# Designing a minibinder against a Helicobacter type III restriction endonuclease subunit R

Target sequence, possibly a single domain of the subunit: MKKFLQDLEQFLQKDSKKLEKYEWCFSKLMENIDNIYIPYFDSEMQSERKFYPDFIFWFRNRENGEYKIVFIDPKGLKIEANPRDKIKDFESIYKDKEFLYRDKKIRVYLFYYNKDIVKFYRFEKYKKSSVSNIMSNII

Starting binder, 66 residues: MITYGGLELLDEEKEGKFWARKFRYEGKTLTNYIPPKKELSDEELDFIKDVFDNVEFLFEVQERLQ

A model of the two together, with the target as the first chain:
Amino acid sequence: MKKFLQDLEQFLQKDSKKLEKYEWCFSKLMENIDNIYIPYFDSEMQSERKFYPDFIFWFRNRENGEYKIVFIDPKGLKIEANPRDKIKDFESIYKDKEFLYRDKKIRVYLFYYNKDIVKFYRFEKYKKSSVSNIMSNII
Amino acid sequence: MITYGGLELLDEEKEGKFWARKFRYEGKTLTNYIPPKKELSDEELDFIKDVFDNVEFLFEVQERLQ
């Protein structure tokens, strides 16, 4: 958690102009207060569960008014967490979909911020090891 | 306590180089909101209102999947 925020500060110090096309902010999410989650089916537990990412970024493109909502989980590296089930259901719900909500176009993204060697296999594209790489996928 | 068109700033403190700001809008709170700037313009405050609409969007998607 604090490593991600430190890396974000460094990115903004060096490269904040790369985000000038967007109005943006982020939130640190608290599980049972904010109630923002991605539902998923846990194949090991055989039950429906809720995935609570730690961070959410809110972007609005200044030129066209379109929104990008980015879930970022720097703590999805806890071994007992099953990232494949979470990513699979994120894909079913959000991946490559453009939503219309109150006349706003919205796209939703998910990334794990992970510098460790934990393998994501076919979902490796969701694993990011730098803030710059995350942002390059958004801008 | 400052208000802007129904948006209320409930708490603010500096965390590293970010400002952690807790807002309430239309009966909802976002527990943490950390913009990169110390002072927010009216355009940025309008954007924060839009963030609450995006939260409602997420809630509607979550509810449809129950």

The target site centres on a hydrophobic patch formed by strand residues Trp58, Ile69 and Phe71, with Ile36 and Tyr94 nearby. A strand running from Glu23 to Lys28 and a helix bearing Leu8, Glu9 and Leu12 extend the site, while Arg60, Arg102 and Lys104 supply positive charge. The binder lays its helix across the patch and meets the adjoining surface with its strands.

Every structure and outcome here is a computed prediction, with no measured affinity behind it. Each variant is made from the parent, meaning the best design so far, and compared with it.

## The binder's third strand and helix face

Q: Binder Tyr33, in the third strand, rests on target Phe26, and its neighbour Ile34 has no lasting contact. In the helix, Leu58 sits against target Trp58, Ile69, Phe71 and Tyr94. What follows from Tyr33→Val, Ile34→Tyr and Leu58→Lys together?

A: The variant ranks lower. Val33 meets target Cys25, and Tyr34 pairs its backbone with target Phe26. Lys58 keeps Phe71 but leaves the rest of its site for target Ile36 and Tyr37. Placing a charge in a hydrophobic patch is a likely cost, though the mutations are not separated.

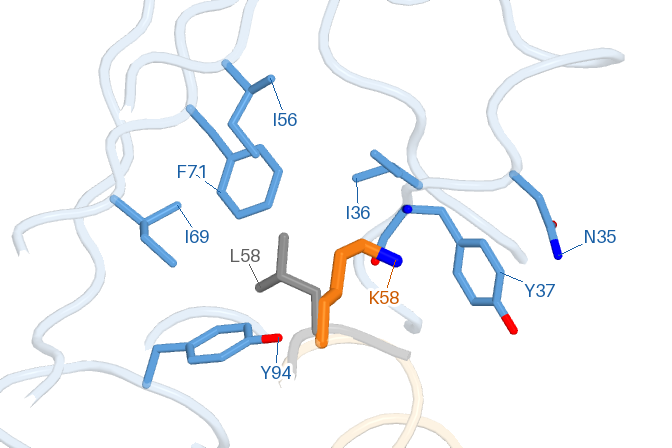
Leu58→Lys near target Ile36, Tyr37, Ile69 and Phe71, with the old side chain gray, the new one orange and target residues blue. In every panel, a dashed line is a polar contact in that particular model; the description keeps to bonds found in a majority of the models.

Q: Asn32, in the binder's third strand, only grazes target Phe26 and Ser27. How does Asn32→Pro fare?

A: Predicted affinity is about the same, so the parent stays. Pro32 rests on target Cys25, while binder Leu30 loses target Ser27 and binder Leu58 loses target Tyr94. Proline's poor fit to strands may offset the new contact.

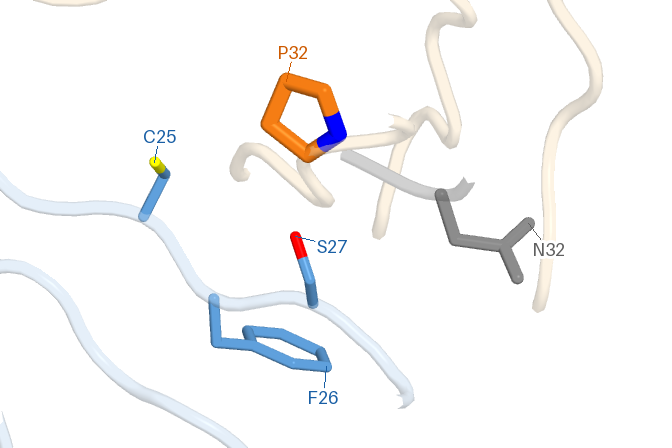
Asn32→Pro beside target Cys25, Phe26 and Ser27, with the old binder laid onto the new pose.

Q: In the binder helix, Phe47 contacts target Glu23, Trp24, Cys25, Trp58 and Arg60, Val51 touches target Trp58, and Glu60 hydrogen-bonds to target Tyr101. What do Phe47→Tyr, Val51→Ala and Glu60→Ile do?

A: They bring a predicted loss. Tyr47 adds hydrogen bonds to the target backbone at Cys25 and Trp58, Ala51 still reaches Trp58, and Ile60 touches Tyr101 without a hydrogen bond. Burying a hydroxyl or thinning the packing on Trp58 may cost more than the added bonds return.

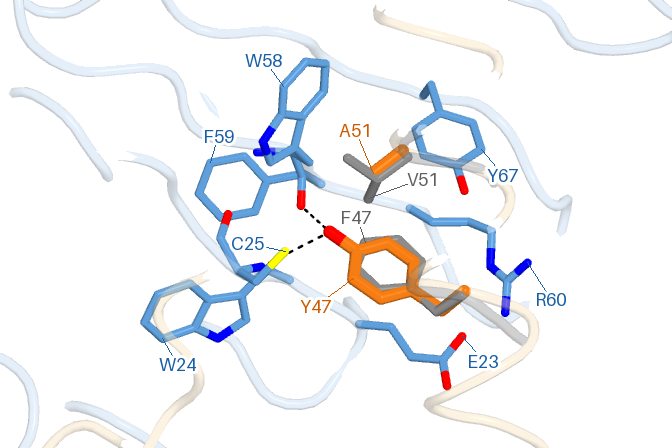
Phe47→Tyr and Val51→Ala among target Glu23, Cys25, Trp58, Arg60 and Tyr67.

Q: Binder strand residue Leu30 touches target Ser27. In the helix, Phe59 lies against target Asn35, and Gln62 hydrogen-bonds to the target backbone at Asn35 and Tyr37. Where does a variant with Leu30→Phe, Phe59→Glu and Gln62→Ser rank?

A: About level with the parent, which is kept. Phe30 extends to target Ile36 and Trp58, and Glu59 stays by Asn35, but the shorter Ser62 keeps only the bond to Tyr37. Gains and losses may cancel.

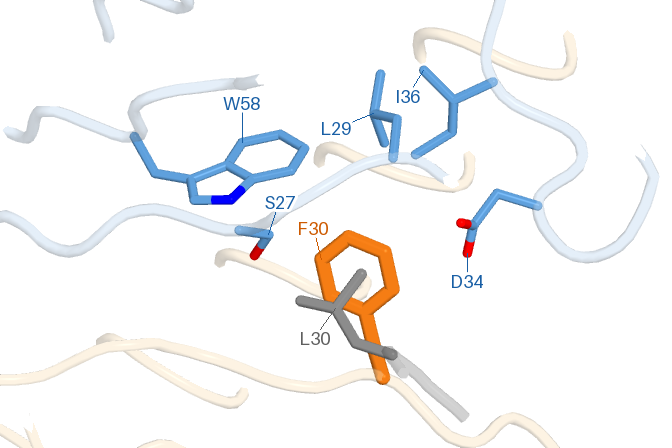
Leu30→Phe near target Ser27, Ile36 and Trp58.

## Around target Glu9 and Tyr94

Q: Glu15, in the binder's first strand, lightly brushes target Glu9 and Lys28. Does reversing its charge with Glu15→Lys matter?

A: The ranking hardly moves, and the mutation is dropped. Lys15 only skims Glu9, probably too loosely for charge to count for much.

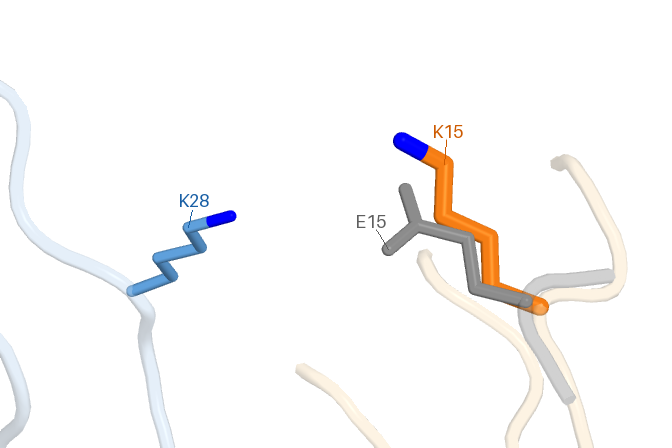
Glu15→Lys and target Lys28.

Q: Binder Phe18, in the second strand, nestles among target Leu8, Glu9, Leu12 and Phe26. Binder Leu30 touches target Ser27, and helix residue Val61 touches target Tyr94. What comes of Phe18→Tyr, Leu30→Phe and Val61→Leu?

A: The calculation has no clear preference, so the parent remains. Tyr18 hydrogen-bonds to the target backbone at Leu5 and Glu9 but loses Leu12. Phe30 spreads as far as target Ile36 and Trp58, and Leu61 adds target Ile93 and Phe99, while binder Leu58 loses Tyr94. The contacts do not explain why this broader coverage yields nothing.

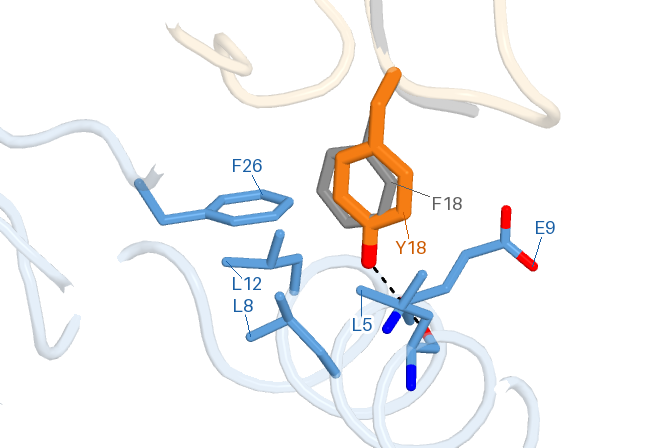
Phe18→Tyr among target Leu5, Leu8, Glu9, Leu12 and Phe26.

## The helix over target Trp58 and its neighbours

Q: Binder Val61 leans on target Tyr94. What happens with the much larger side chain of Val61→Trp?

A: Predicted affinity is essentially unchanged, and valine stays. Trp61 keeps Tyr94 and adds target Phe99. The position seems to have room for bulk without rewarding it.

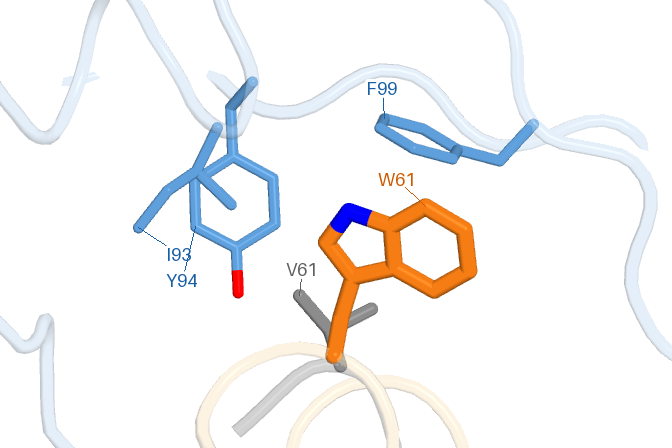
Val61→Trp beside target Ile93, Tyr94 and Phe99.

Q: Binder Leu58 lies among target Trp58, Ile69, Phe71 and Tyr94. What is the effect of Leu58→Asp alone?

A: A large predicted loss. Asp58 makes only glancing contact with the patch, and binder Val55 also loses target Trp58. A short carboxylate probably both underfills the space and gives up water without finding a charged partner.

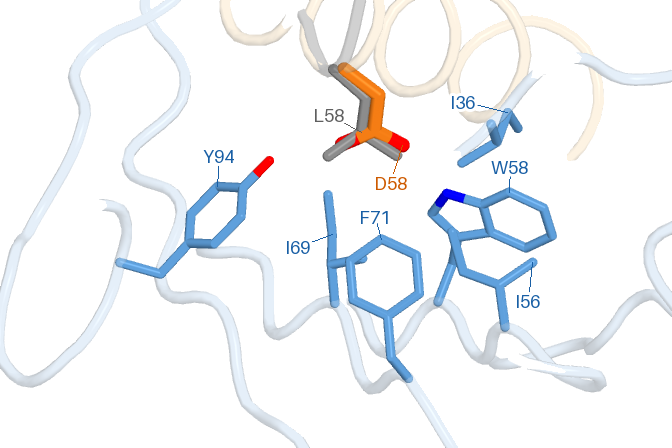
Leu58→Asp facing target Trp58, Ile69, Phe71 and Tyr94.

## Along the target's Glu23–Lys28 strand

Q: Binder Glu15 grazes target Glu9 and Lys28, Phe47 spans target Glu23 to Cys25 plus Trp58 and Arg60, and Gln62 bonds to the target backbone at Asn35 and Tyr37. How do Glu15→Gln, Phe47→Leu and Gln62→Lys compare?

A: The calculation disfavors them. Gln15 remains peripheral, Leu47 no longer reaches Trp58, and Lys62 touches target Pro39 but loses the bond to Tyr37. Binder Leu58 also slips off target Ile69. The missing ring or the missing hydrogen bond could be responsible.

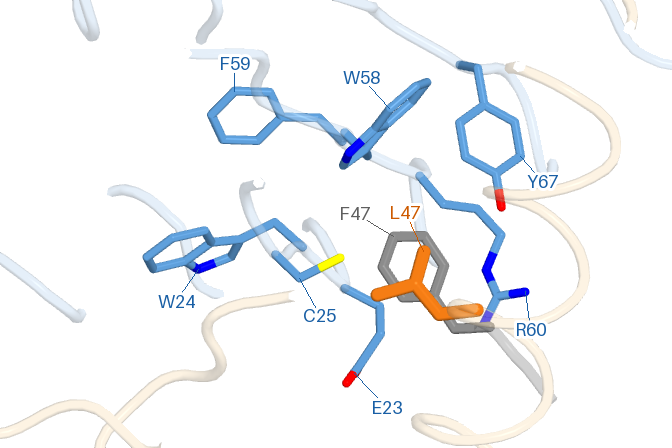
Phe47→Leu near target Glu23, Trp24, Cys25, Trp58 and Arg60.

Q: Binder Asn32 still makes only faint contact with target Phe26 and Ser27. How does Asn32→Val fare?

A: It ranks higher and becomes the parent. Val32 settles on target Cys25, while binder Leu30 leaves Ser27. Proline reaches Cys25 too, so that contact alone is an incomplete explanation. Valine is β-branched and keeps its backbone NH, so it probably also steadies the strand.

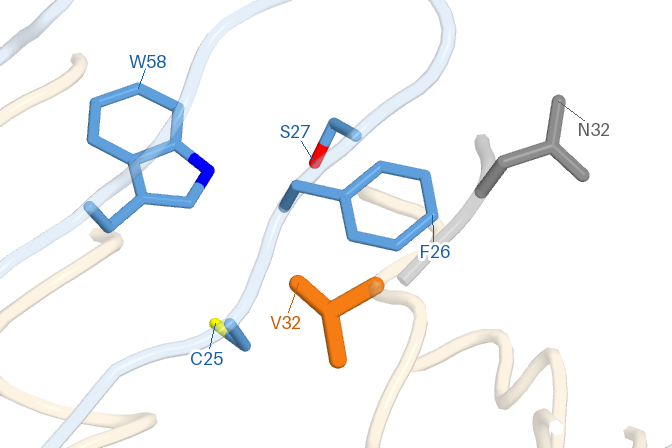
Asn32→Val near target Cys25, Phe26, Ser27 and Trp58, with the old binder laid onto the new pose.

## The binder helix and its flanks

Q: In the Val32 parent, helix residue Glu56 lies against target Tyr101. What does Glu56→Asp change?

A: Little in the ranking, and it is not kept. Asp56 retains Tyr101 and forms a salt bridge with target Arg102. Such pairs often add little where water competes for both charges.

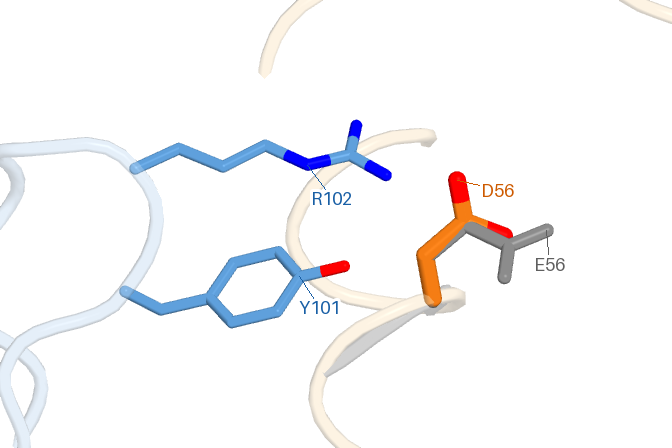
Glu56→Asp beside target Tyr101 and Arg102.

Q: In this parent, binder Glu15 forms a salt bridge with target Lys28, Leu58 occupies the hydrophobic patch, and terminal Gln66 hydrogen-bonds to target Tyr37. What results from Glu15→Ala, Leu58→Tyr and Gln66→Ala?

A: Predicted affinity is far lower. The alanines give up those polar links. Tyr58 trades target Trp58 and Tyr94 for Ile36 and Ile56, and binder Asn54 and Val55 also lose Trp58. A bulky, polar-tipped ring plausibly unseats the helix, though the alanines may share the blame.

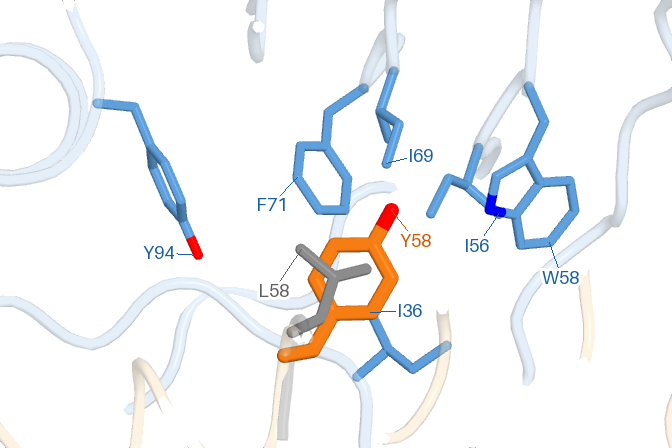
Leu58→Tyr among target Ile36, Ile56, Trp58, Ile69 and Phe71.

Q: Binder loop residue Pro36 has no stable target contact. In the helix, Glu44 sits near the like charge of target Glu23, and Phe59 now rests on target Ile36. What do Pro36→Ile, Glu44→Val and Phe59→Glu do?

A: This variant ranks lower, and the binder shifts on the target. Val44 contacts target Glu23 and Arg60, while binder Ile36 and Glu59 find no steady partner. Binder Glu15 loses its salt bridge, and Leu30 its contact with target Trp58. Proline may have been holding the loop in shape, but it is not tested alone.

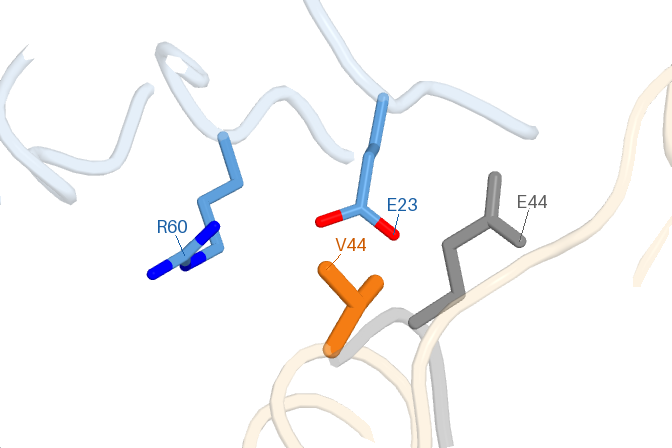
Glu44→Val beside target Glu23 and Arg60, with the old binder laid onto the new pose.

## The loops and the interface rim

Q: In the binder's loops, Thr3 has no steady partner, and Lys17 touches target Glu9 and makes a backbone hydrogen bond with it. Binder Phe59 contacts target Ile36. How do Thr3→Ile, Lys17→Ser and Phe59→Glu rank?

A: Roughly even with the parent, which stands. Ile3 stays unengaged, Ser17 keeps the backbone bond and adds a hydrogen bond to Glu9, and Glu59 merely brushes target Asn35. These look like minor exchanges at the rim.

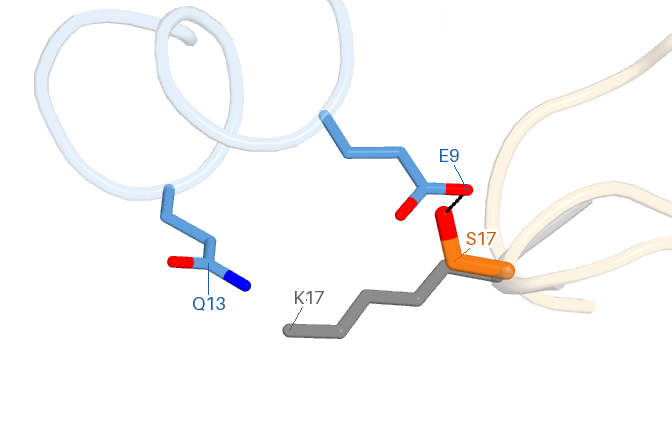
Lys17→Ser near target Glu9 and Gln13.

Q: What does Phe59→Glu do by itself, replacing the binder ring that lies on target Ile36?

A: There is no clear predicted gain or loss, so the parent keeps Phe59. Glu59 grazes target Asn35, and binder Glu56 exchanges target Tyr101 for a salt bridge with Arg102. The ring appears dispensable, in contrast to the leucine next door.

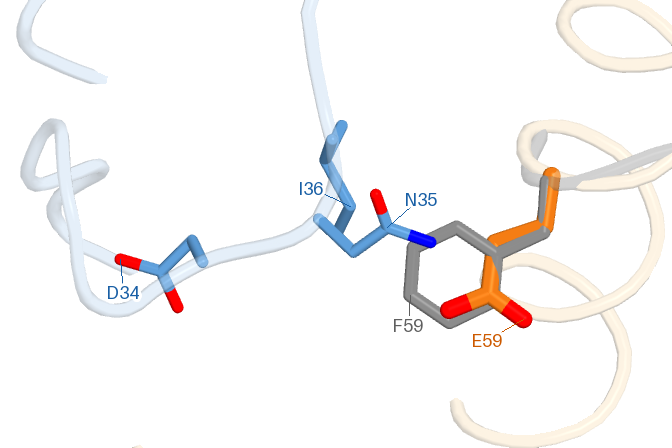
Phe59→Glu beside target Asp34, Asn35 and Ile36.

Q: Binder helix residue Glu60 both touches and hydrogen-bonds to target Tyr101. What follows from Glu60→Tyr?

A: The variant ties, more or less, and is set aside. Tyr60 lies against Tyr101 without the hydrogen bond, suggesting that the bond is worth little or that ring contact replaces it.

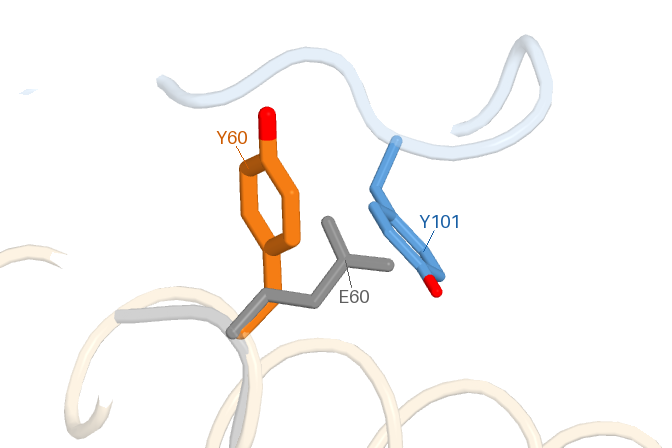
Glu60→Tyr and target Tyr101.

Q: Binder loop residue Ile2 has no persistent contact, Glu44 lies near target Glu23, and Phe59 touches target Ile36. What do Ile2→Leu, Glu44→Val and Phe59→Glu do?

A: The calculation favors them, and all are carried forward. Leu2 remains unengaged, while Val44 and Glu59 only skim target Glu23 and Asn35, respectively. Binder Lys38 now forms a salt bridge with Glu23, despite nearing target Arg62, and binder Glu56 pairs with target Arg102. Since Phe59→Glu alone is neutral, relief of repulsion at Glu23 is a plausible cause, though Leu2 may contribute. The same helix mutations rank lower alongside Pro36→Ile, so any benefit seems to depend on context.

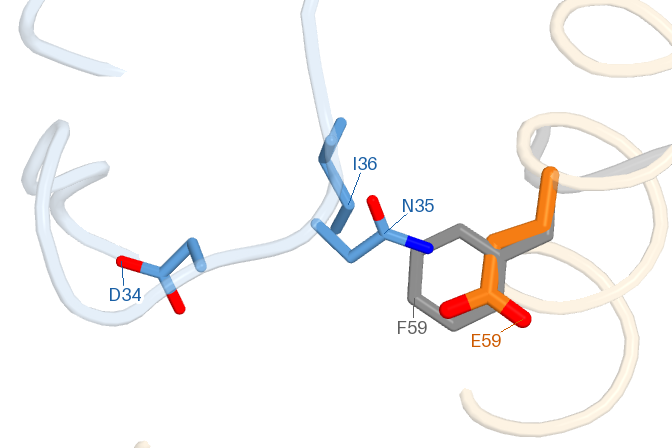
Phe59→Glu near target Asp34, Asn35 and Ile36.

## The whole interface

The best design carries Ile2→Leu, Asn32→Val, Glu44→Val and Phe59→Glu. It ranks far higher than the starting binder, and its interface is predicted with confidence.

Final sequence: MLTYGGLELLDEEKEGKFWARKFRYEGKTLTVYIPPKKELSDEVLDFIKDVFDNVEFLEEVQERLQ

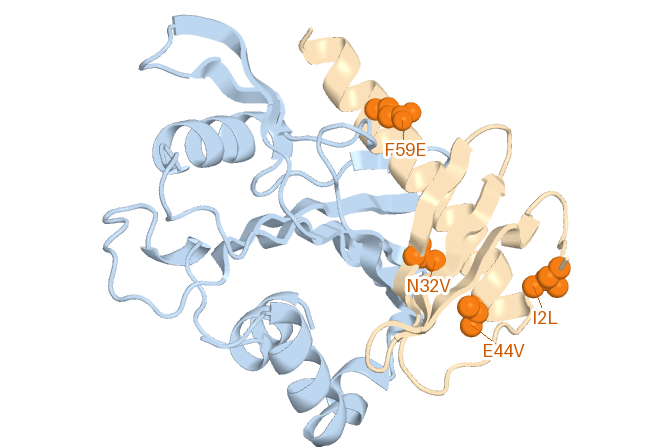
The final complex, with the target pale blue, the binder pale orange and side chains that differ from the start as orange spheres.

The predictions favor a binder helix with a well-fitted hydrophobic face over target Trp58, Ile69, Phe71 and Tyr94. Binder Leu58 has the clearest support: aspartate there is strongly disfavored, and variants containing lysine or tyrosine also lose. Binder Phe47, Val51, Val55 and Phe57 complete this face, although the first two change only in combined variants, which rank lower, and the others are untested.

Beside the helix, the predictions favor a strand-friendly hydrophobic residue, valine, at binder position 32 against target Cys25. In the final model, neighbouring Tyr33 pairs its backbone with target Phe26. Binder Asp50, Asp53 and Glu56 meet the basic patch of target Arg102 and Lys104, and binder Gln62 bonds to the target backbone at Asn35 and Tyr37. An uncharged residue at binder position 44, near target Glu23, appears helpful when binder Pro36 is retained.

Binder positions 15, 56, 59, 60 and 61 each accept the single mutation tried with little predicted effect, so extra contacts at the rim are no assurance of a gain. What the predictions most discourage is charge, and probably excess bulk, at binder position 58, along with changes that draw the helix away from target Trp58.